Designing a minibinder for a Chloroflexota pyridoxamine 5'-phosphate oxidase N-terminal domain-containing protein

Target sequence: MPDSNGAMSPGELRMFLDERHLAIITTNGADGVPHSTPVWYLVENDGALAVIVLTNAVKLRNIERDALVSITIAPETRPYAYARYRGTASVHYDGVDGYPLAMAQRYMGNEPGRTWLEEQGQDPFAVIRLLDSSPQTWSDLELE

Starting binder, 68 residues: MRRRRREVTAEELIERAERLYEKFKDNPDPEITALVALFFISMADEFDDEEARRRLLSLARSLLRSIR

The site on the target includes a stretch from L54 to R61, a helical region from Y107 to Q120, strand residues T37 and P38, and loop residues such as L22, W40, D123 and P124. The binder meets it with two helices and adjoining loops. All structures and outcomes here are computed, not measured, with each effect inferred from a predicted interface. Every trial builds on the current lead, at first the starting binder.

Trial 1 makes R19L and E46M. Binder R19 forms a salt bridge with target E119, while E46 forms one with target K59 and hydrogen-bonds to T37 and the V58 and K59 backbone. Should predicted binding hold or change?

It changes for the worse, and the variant cannot be placed reliably. Neither hydrophobic side chain can form a salt bridge, so either edit could be responsible.

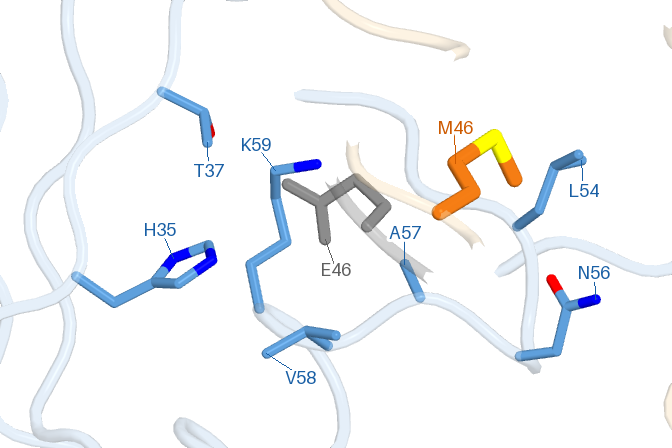
Binder E46M near target T37, V58 and K59, with the old side chain gray, the new one orange and target residues blue. Each close-up shows one of several predicted models, with close polar atoms joined by dashes; only those that persist from model to model count as bonds in the text.

Trial 2 makes V36G and S42N in the binder's second helix. V36 rests against target W116, and S42 hydrogen-bonds to the backbone of target P38. Is predicted binding stronger or weaker?

Weaker, with no dependable model of the complex. Glycine removes a packing side chain and tends to loosen helices, while asparagine may be too large for the serine's place.

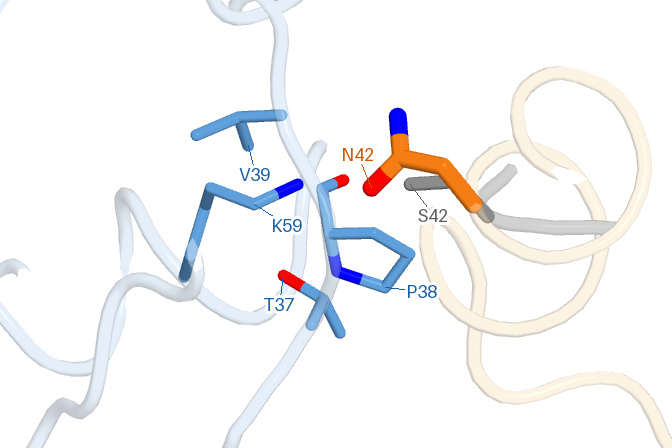
Binder S42N near target T37, P38 and K59.

Trial 3 pairs R6Y with E46N. Binder R6, in the opening loop, touches target P124 and hydrogen-bonds through its backbone to T55. Binder E46 pairs with target K59. Is this variant expected to bind more strongly than the current lead?

No, more weakly, and its placement is uncertain. Asparagine can hydrogen-bond but has no charge to offer the lysine, a plausible cost, though R6Y may contribute.

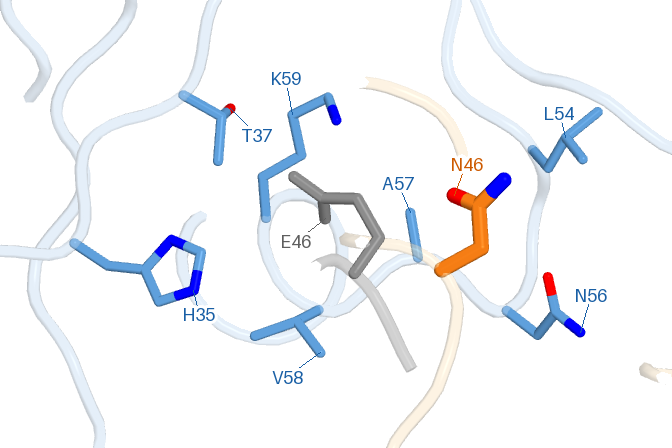
Binder E46N near target T37, V58 and K59.

Trial 4 combines R19L and S42L, replacing the binder's salt bridge to target E119 and its hydrogen bond to target P38. Is predicted binding gained or reduced?

Reduced. No reliable arrangement emerges to show why, but leucine side chains can supply neither polar interaction.

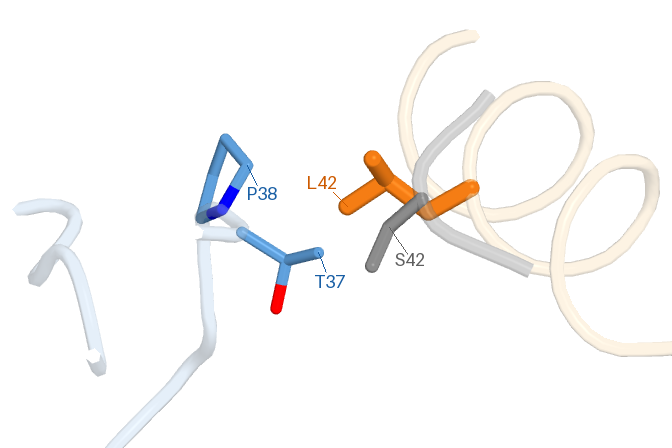
Binder S42L near target T37 and P38.

Trial 5 makes L20K and E46D. Binder L20, in the first helix, lies against target W116 and E119, while E46 reaches target T37, V58 and K59. Would the modelled complex be more or less stable?

Far more stable, and both edits enter the current lead. Binder K20 keeps the leucine's contacts and adds a hydrogen bond to target Q120. Binder D46 gives up target T37, keeps the other interactions and adds a backbone-to-backbone hydrogen bond with V58. Neighboring binder F47 gains target L54 and A57. The shorter acid may draw the helix closer, though the edits' contributions cannot be separated.

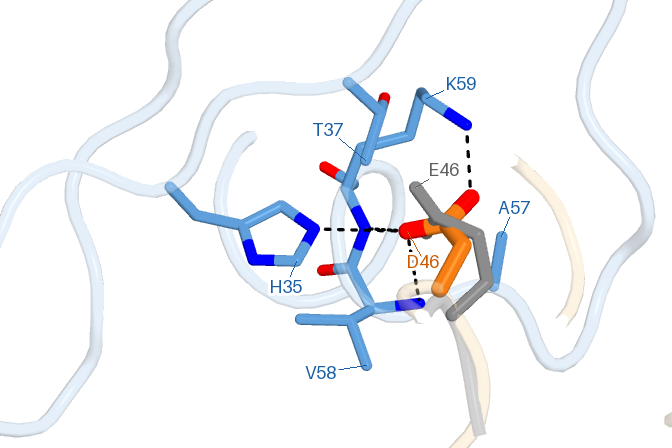
Binder E46D near target A57, V58 and K59.

Trial 6 tries F39L and D46L. Binder F39 leans on target W116, and D46 engages the charge and backbone of target K59. Are these edits worth making?

Probably not; binding is predicted to fall sharply, with no trustworthy placement. Losing the acid is a likely cause, although losing the aromatic ring may also matter.

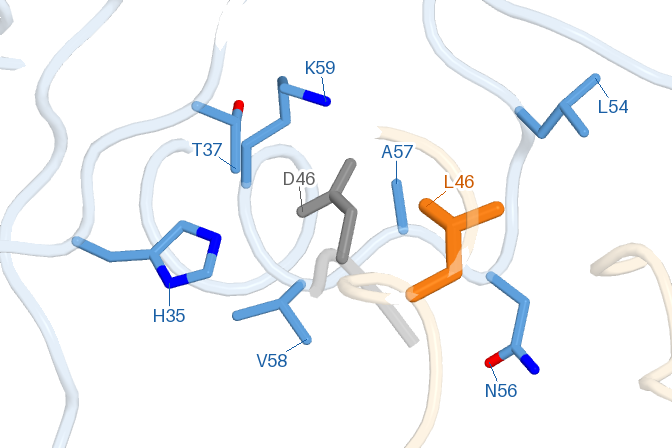
Binder D46L, laid onto the earlier design's pose, near target A57, V58 and K59.

Trial 7 makes E7R and R16H. Binder E7 touches target N56, while R16 forms a salt bridge with target D123 and a hydrogen bond with the Q120 backbone. Should these edits leave predicted binding intact?

Yes, about intact, and the current lead stays. Binder R7 still touches target N56. Binder H16 keeps the bond to target Q120, touches G121 and hydrogen-bonds to D123, which may offset the lost salt bridge.

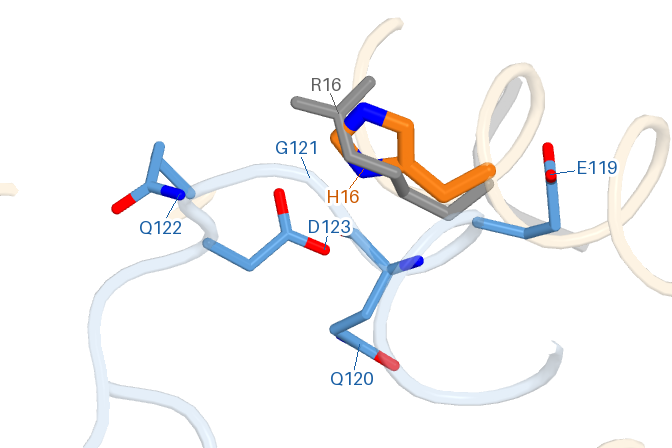
Binder R16H near target Q120, G121 and D123.

Trial 8 pairs F24D with D48E. Binder F24 nestles among target M108, P112, T115 and W116, and loop residue D48 forms a salt bridge with target R61. Which word fits the predicted binding, stronger or weaker?

Weaker. Binder E48 keeps the salt bridge, but D24 makes no lasting contact, and binder R6 loses target T55 and P124. Putting a charge against a largely hydrophobic patch is the likelier problem.

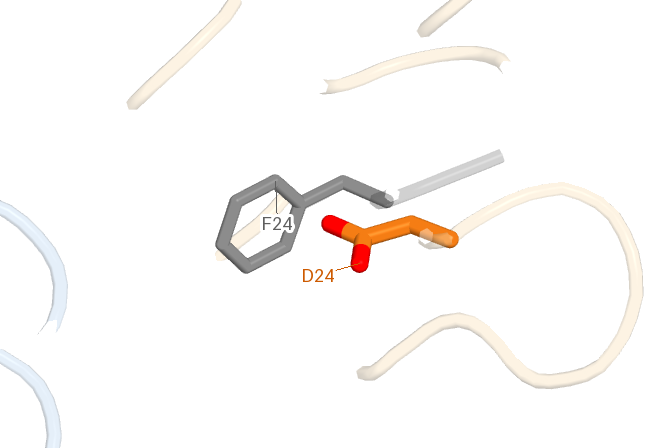
Binder F24D, with the old binder laid onto the new pose and no target residue close enough to draw.

Trial 9 makes L38I and F39H in the second helix. Binder L38 only grazes target L22, and F39 rests on target W116. Is this variant predicted to bind more strongly than the current lead?

Yes, and both edits are carried forward. Binder I38 sits against target L22 and P38, while H39 keeps a ring on W116. Isoleucine's branching may fit this surface better, but histidine could share the credit.

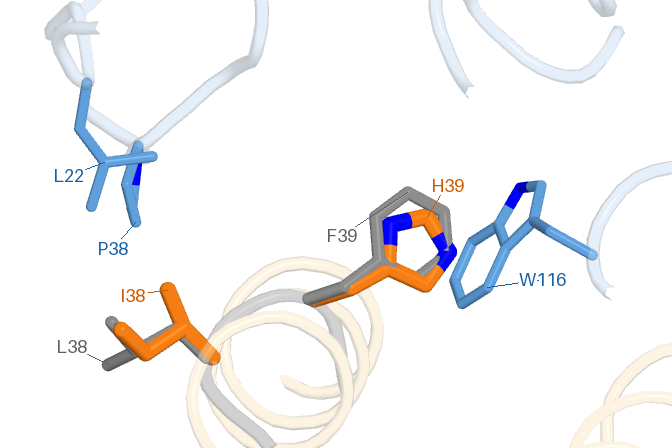
Binder L38I and F39H near target L22, P38 and W116.

Trial 10 puts R3P and E7F into the opening loop. Binder R3 has no lasting target contact, and E7 touches target N56. Is predicted binding gained or reduced?

Neither; it is about unchanged, and the edits are not kept. Binder P3 stays unengaged, while F7 touches target T55 and N56. Position 7 seems to tolerate quite different side chains.

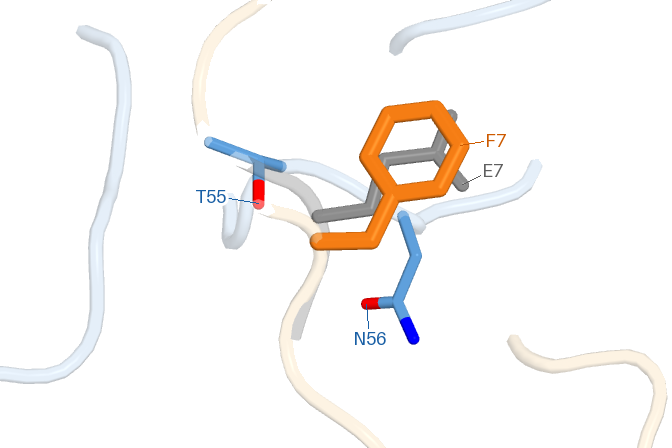
Binder E7F near target T55 and N56.

Trial 11 makes K23Y and I38Y. Binder K23 lies along target T115 and E119, and I38 meets target L22 and P38. Would these edits make the modelled complex more or less stable?

Far less stable. Binder Y23 touches target P112, T115 and W116, while Y38 keeps only L22. Contacts form with target W40, but binder R16 loses its hydrogen bond to target Q120 and R19 its packing against E119. The bulky rings may disturb how the helices sit.

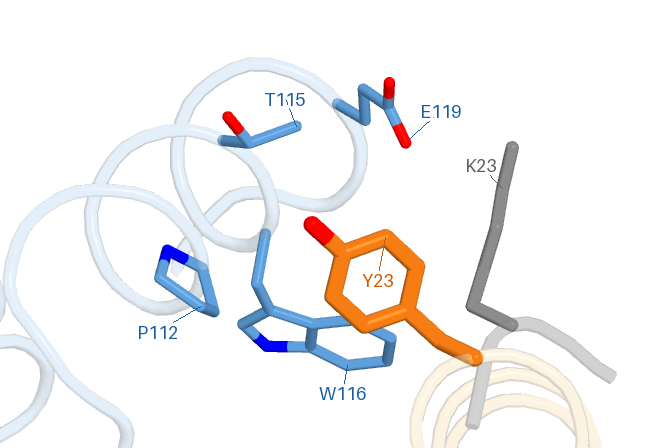
Binder K23Y near target P112, T115, W116 and E119.

Trial 12 tries R4N and D48E. In the current lead, R4 just brushes target Y93, and D48 pairs with target R61. Are they worth adopting?

Not for binding; little change is expected, and the current lead stands. Binder N4 finds no steady partner, while E48 keeps the salt bridge and touches target V58. This tolerance of D48E points further toward F24D as the cost in trial 8.

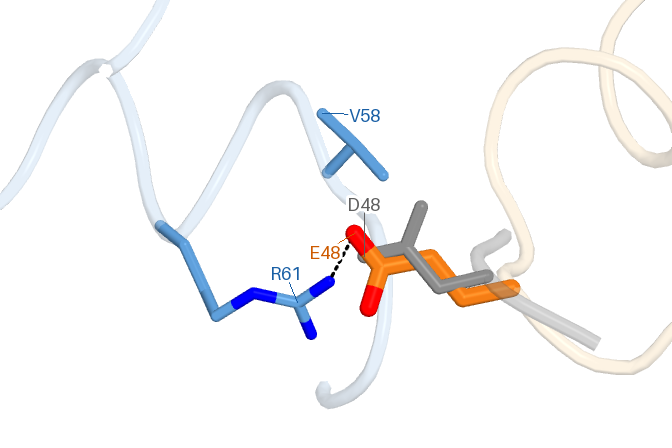
Binder D48E near target V58 and R61.

Trial 13 makes R19H and D46K. Binder R19 and D46 form salt bridges with target E119 and K59, respectively. Should predicted binding stay as it is or change?

It changes greatly for the worse, leaving no reliable bound arrangement. A lysine would probably repel target K59 and cannot accept hydrogen bonds from the nearby backbone. R19H may add to the loss.

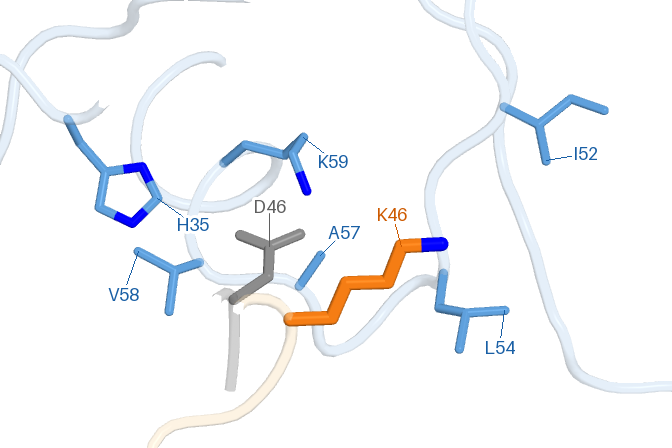
Binder D46K near target A57, V58 and K59.

Trial 14 pairs E31D with S42V. Binder E31 forms a salt bridge with target R20, and S42 hydrogen-bonds to the backbone of target P38. Is binding expected to be stronger or weaker?

Neither; it is about equal, so the current lead stays. Binder D31 loses the salt bridge, and V42 rests against target T37 and P38 without the hydrogen bond. Both interactions seem dispensable here, and compact valine may fit where asparagine or leucine would crowd.

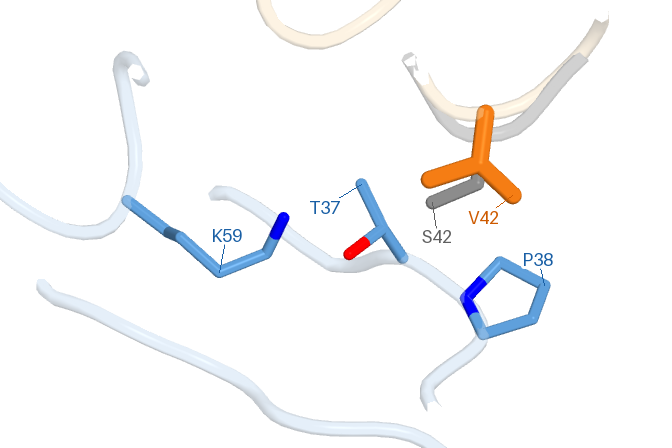
Binder S42V near target T37, P38 and K59.

Trial 15 makes R19V and F24D in the first helix. Binder R19 pairs with target E119, and F24 covers the patch around target M108 and W116. Is the variant a stronger predicted binder than the current lead?

No, far weaker. Neither new residue holds a contact, the binder shifts, and its opening loop loses several interactions. A new salt bridge from binder K23 to target E119 apparently cannot make up for losing both the arginine and the ring.

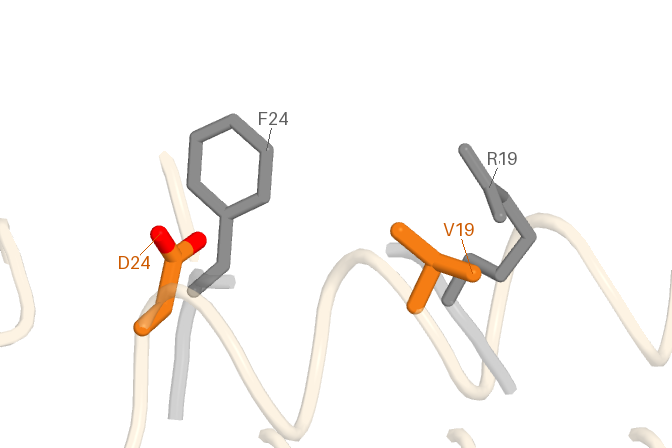
Binder F24D and R19V, with the old binder laid onto the new pose and no target residue close enough to draw.

Trial 16 combines R16N and F47V. Binder R16 engages target Q120 and D123, while loop residue F47 touches target L54, N56 and A57. Is binding predicted to be gained or reduced?

Neither, and the edits are set aside. Binder N16 keeps the hydrogen bond to the target Q120 backbone, and V47 only skims target N56 and V58. Binder R19 gains a hydrogen bond to the target E119 backbone, which may help compensate.

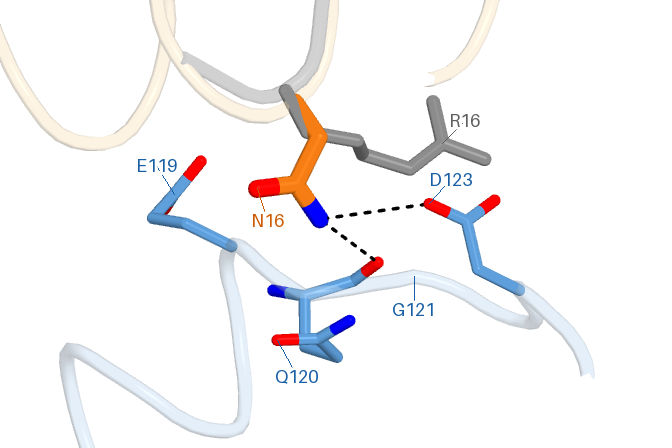
Binder R16N near target E119, Q120 and D123.

Trial 17 makes V8A and H39F. Binder V8 sits against target L54, D123 and P124, with backbone hydrogen bonds to T55 and N56. Binder H39 touches target W116. Would the modelled complex gain or lose stability?

It would lose stability. Binder A8 keeps only the bond to target N56, and binder R6 loses target T55 and P124, while F39 still touches W116. Valine probably holds the loop in place, though reverting position 39 may also cost something.

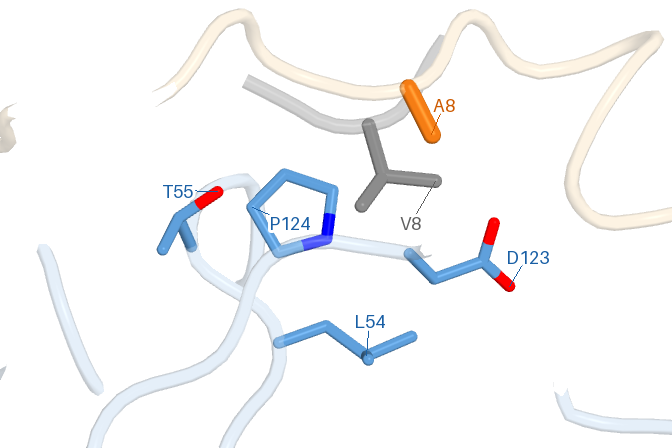
Binder V8A near target L54, T55, D123 and P124.

Trial 18 tries A34R and V36I in the second helix. Binder A34 has no lasting target contact, and V36 touches target W116. Is this pair worth making?

Probably, yes; a gain in binding is predicted, and both edits are kept. Binder I36 reaches target M108 as well as W116, while R34 only grazes L22. Binder L35 gains target L22 and H39 gains W40, although binder E31 loses its salt bridge. Fuller hydrophobic packing may explain the gain, but neither edit is tested alone.

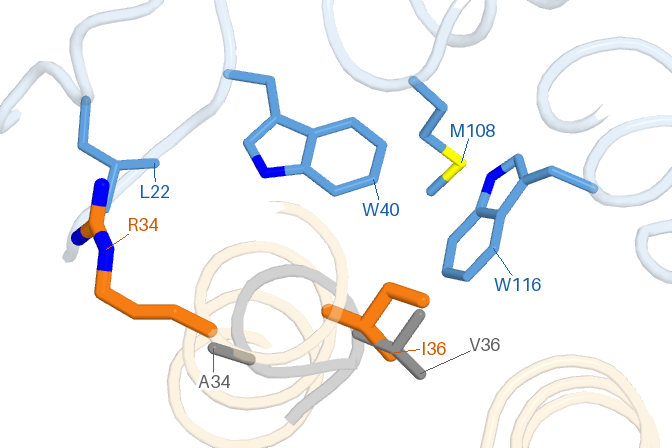
Binder V36I and A34R near target L22, W40, M108 and W116.

This variant is the best design overall. It carries L20K, A34R, V36I, L38I, F39H and E46D, and is predicted to bind far better than the start, with a confidently modelled interface.

Final sequence: MRRRRREVTAEELIERAERKYEKFKDNPDPEITRLIAIHFISMADDFDDEEARRRLLSLARSLLRSIR

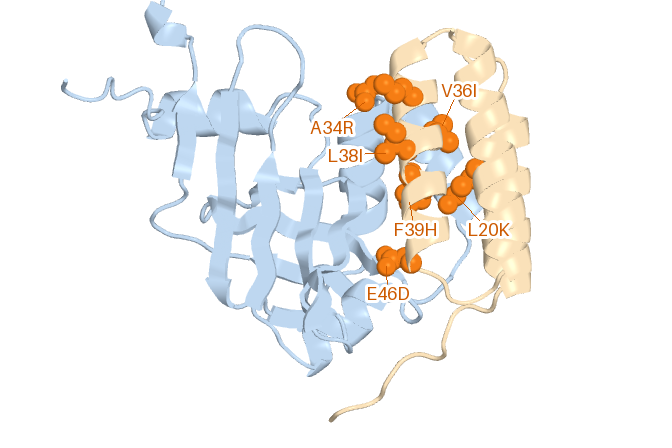
The whole final complex, with the target pale blue, the binder pale orange and side chains that differ from the start as orange spheres.

Because the edits come in pairs, preferences at single positions remain inferences. The predictions most consistently favor an acid at binder position 46, aspartate in the best design, facing target K59 and the adjacent backbone. They also favor a hydrophobic ring at binder position 24, against target M108, P112 and W116. Nearby, they favor binder R19 to pair with target E119, K20 to combine packing with a hydrogen bond to target Q120, and a hydrogen-bond donor at position 16.

Along the binder's second helix, the predictions favor moderate bulk: isoleucine at 36 and 38, histidine at 39 and a small residue at 42. Valine at binder position 8 appears to secure the opening loop, while positions 3, 4, 7, 31, 47 and 48 tolerate the replacements tried. The predictions argue against a neutral or positive residue at 46, an acid at 24, replacing the arginine at 19, trimming the side chains at 8 or 36, and placing tyrosines at 23 and 38 together.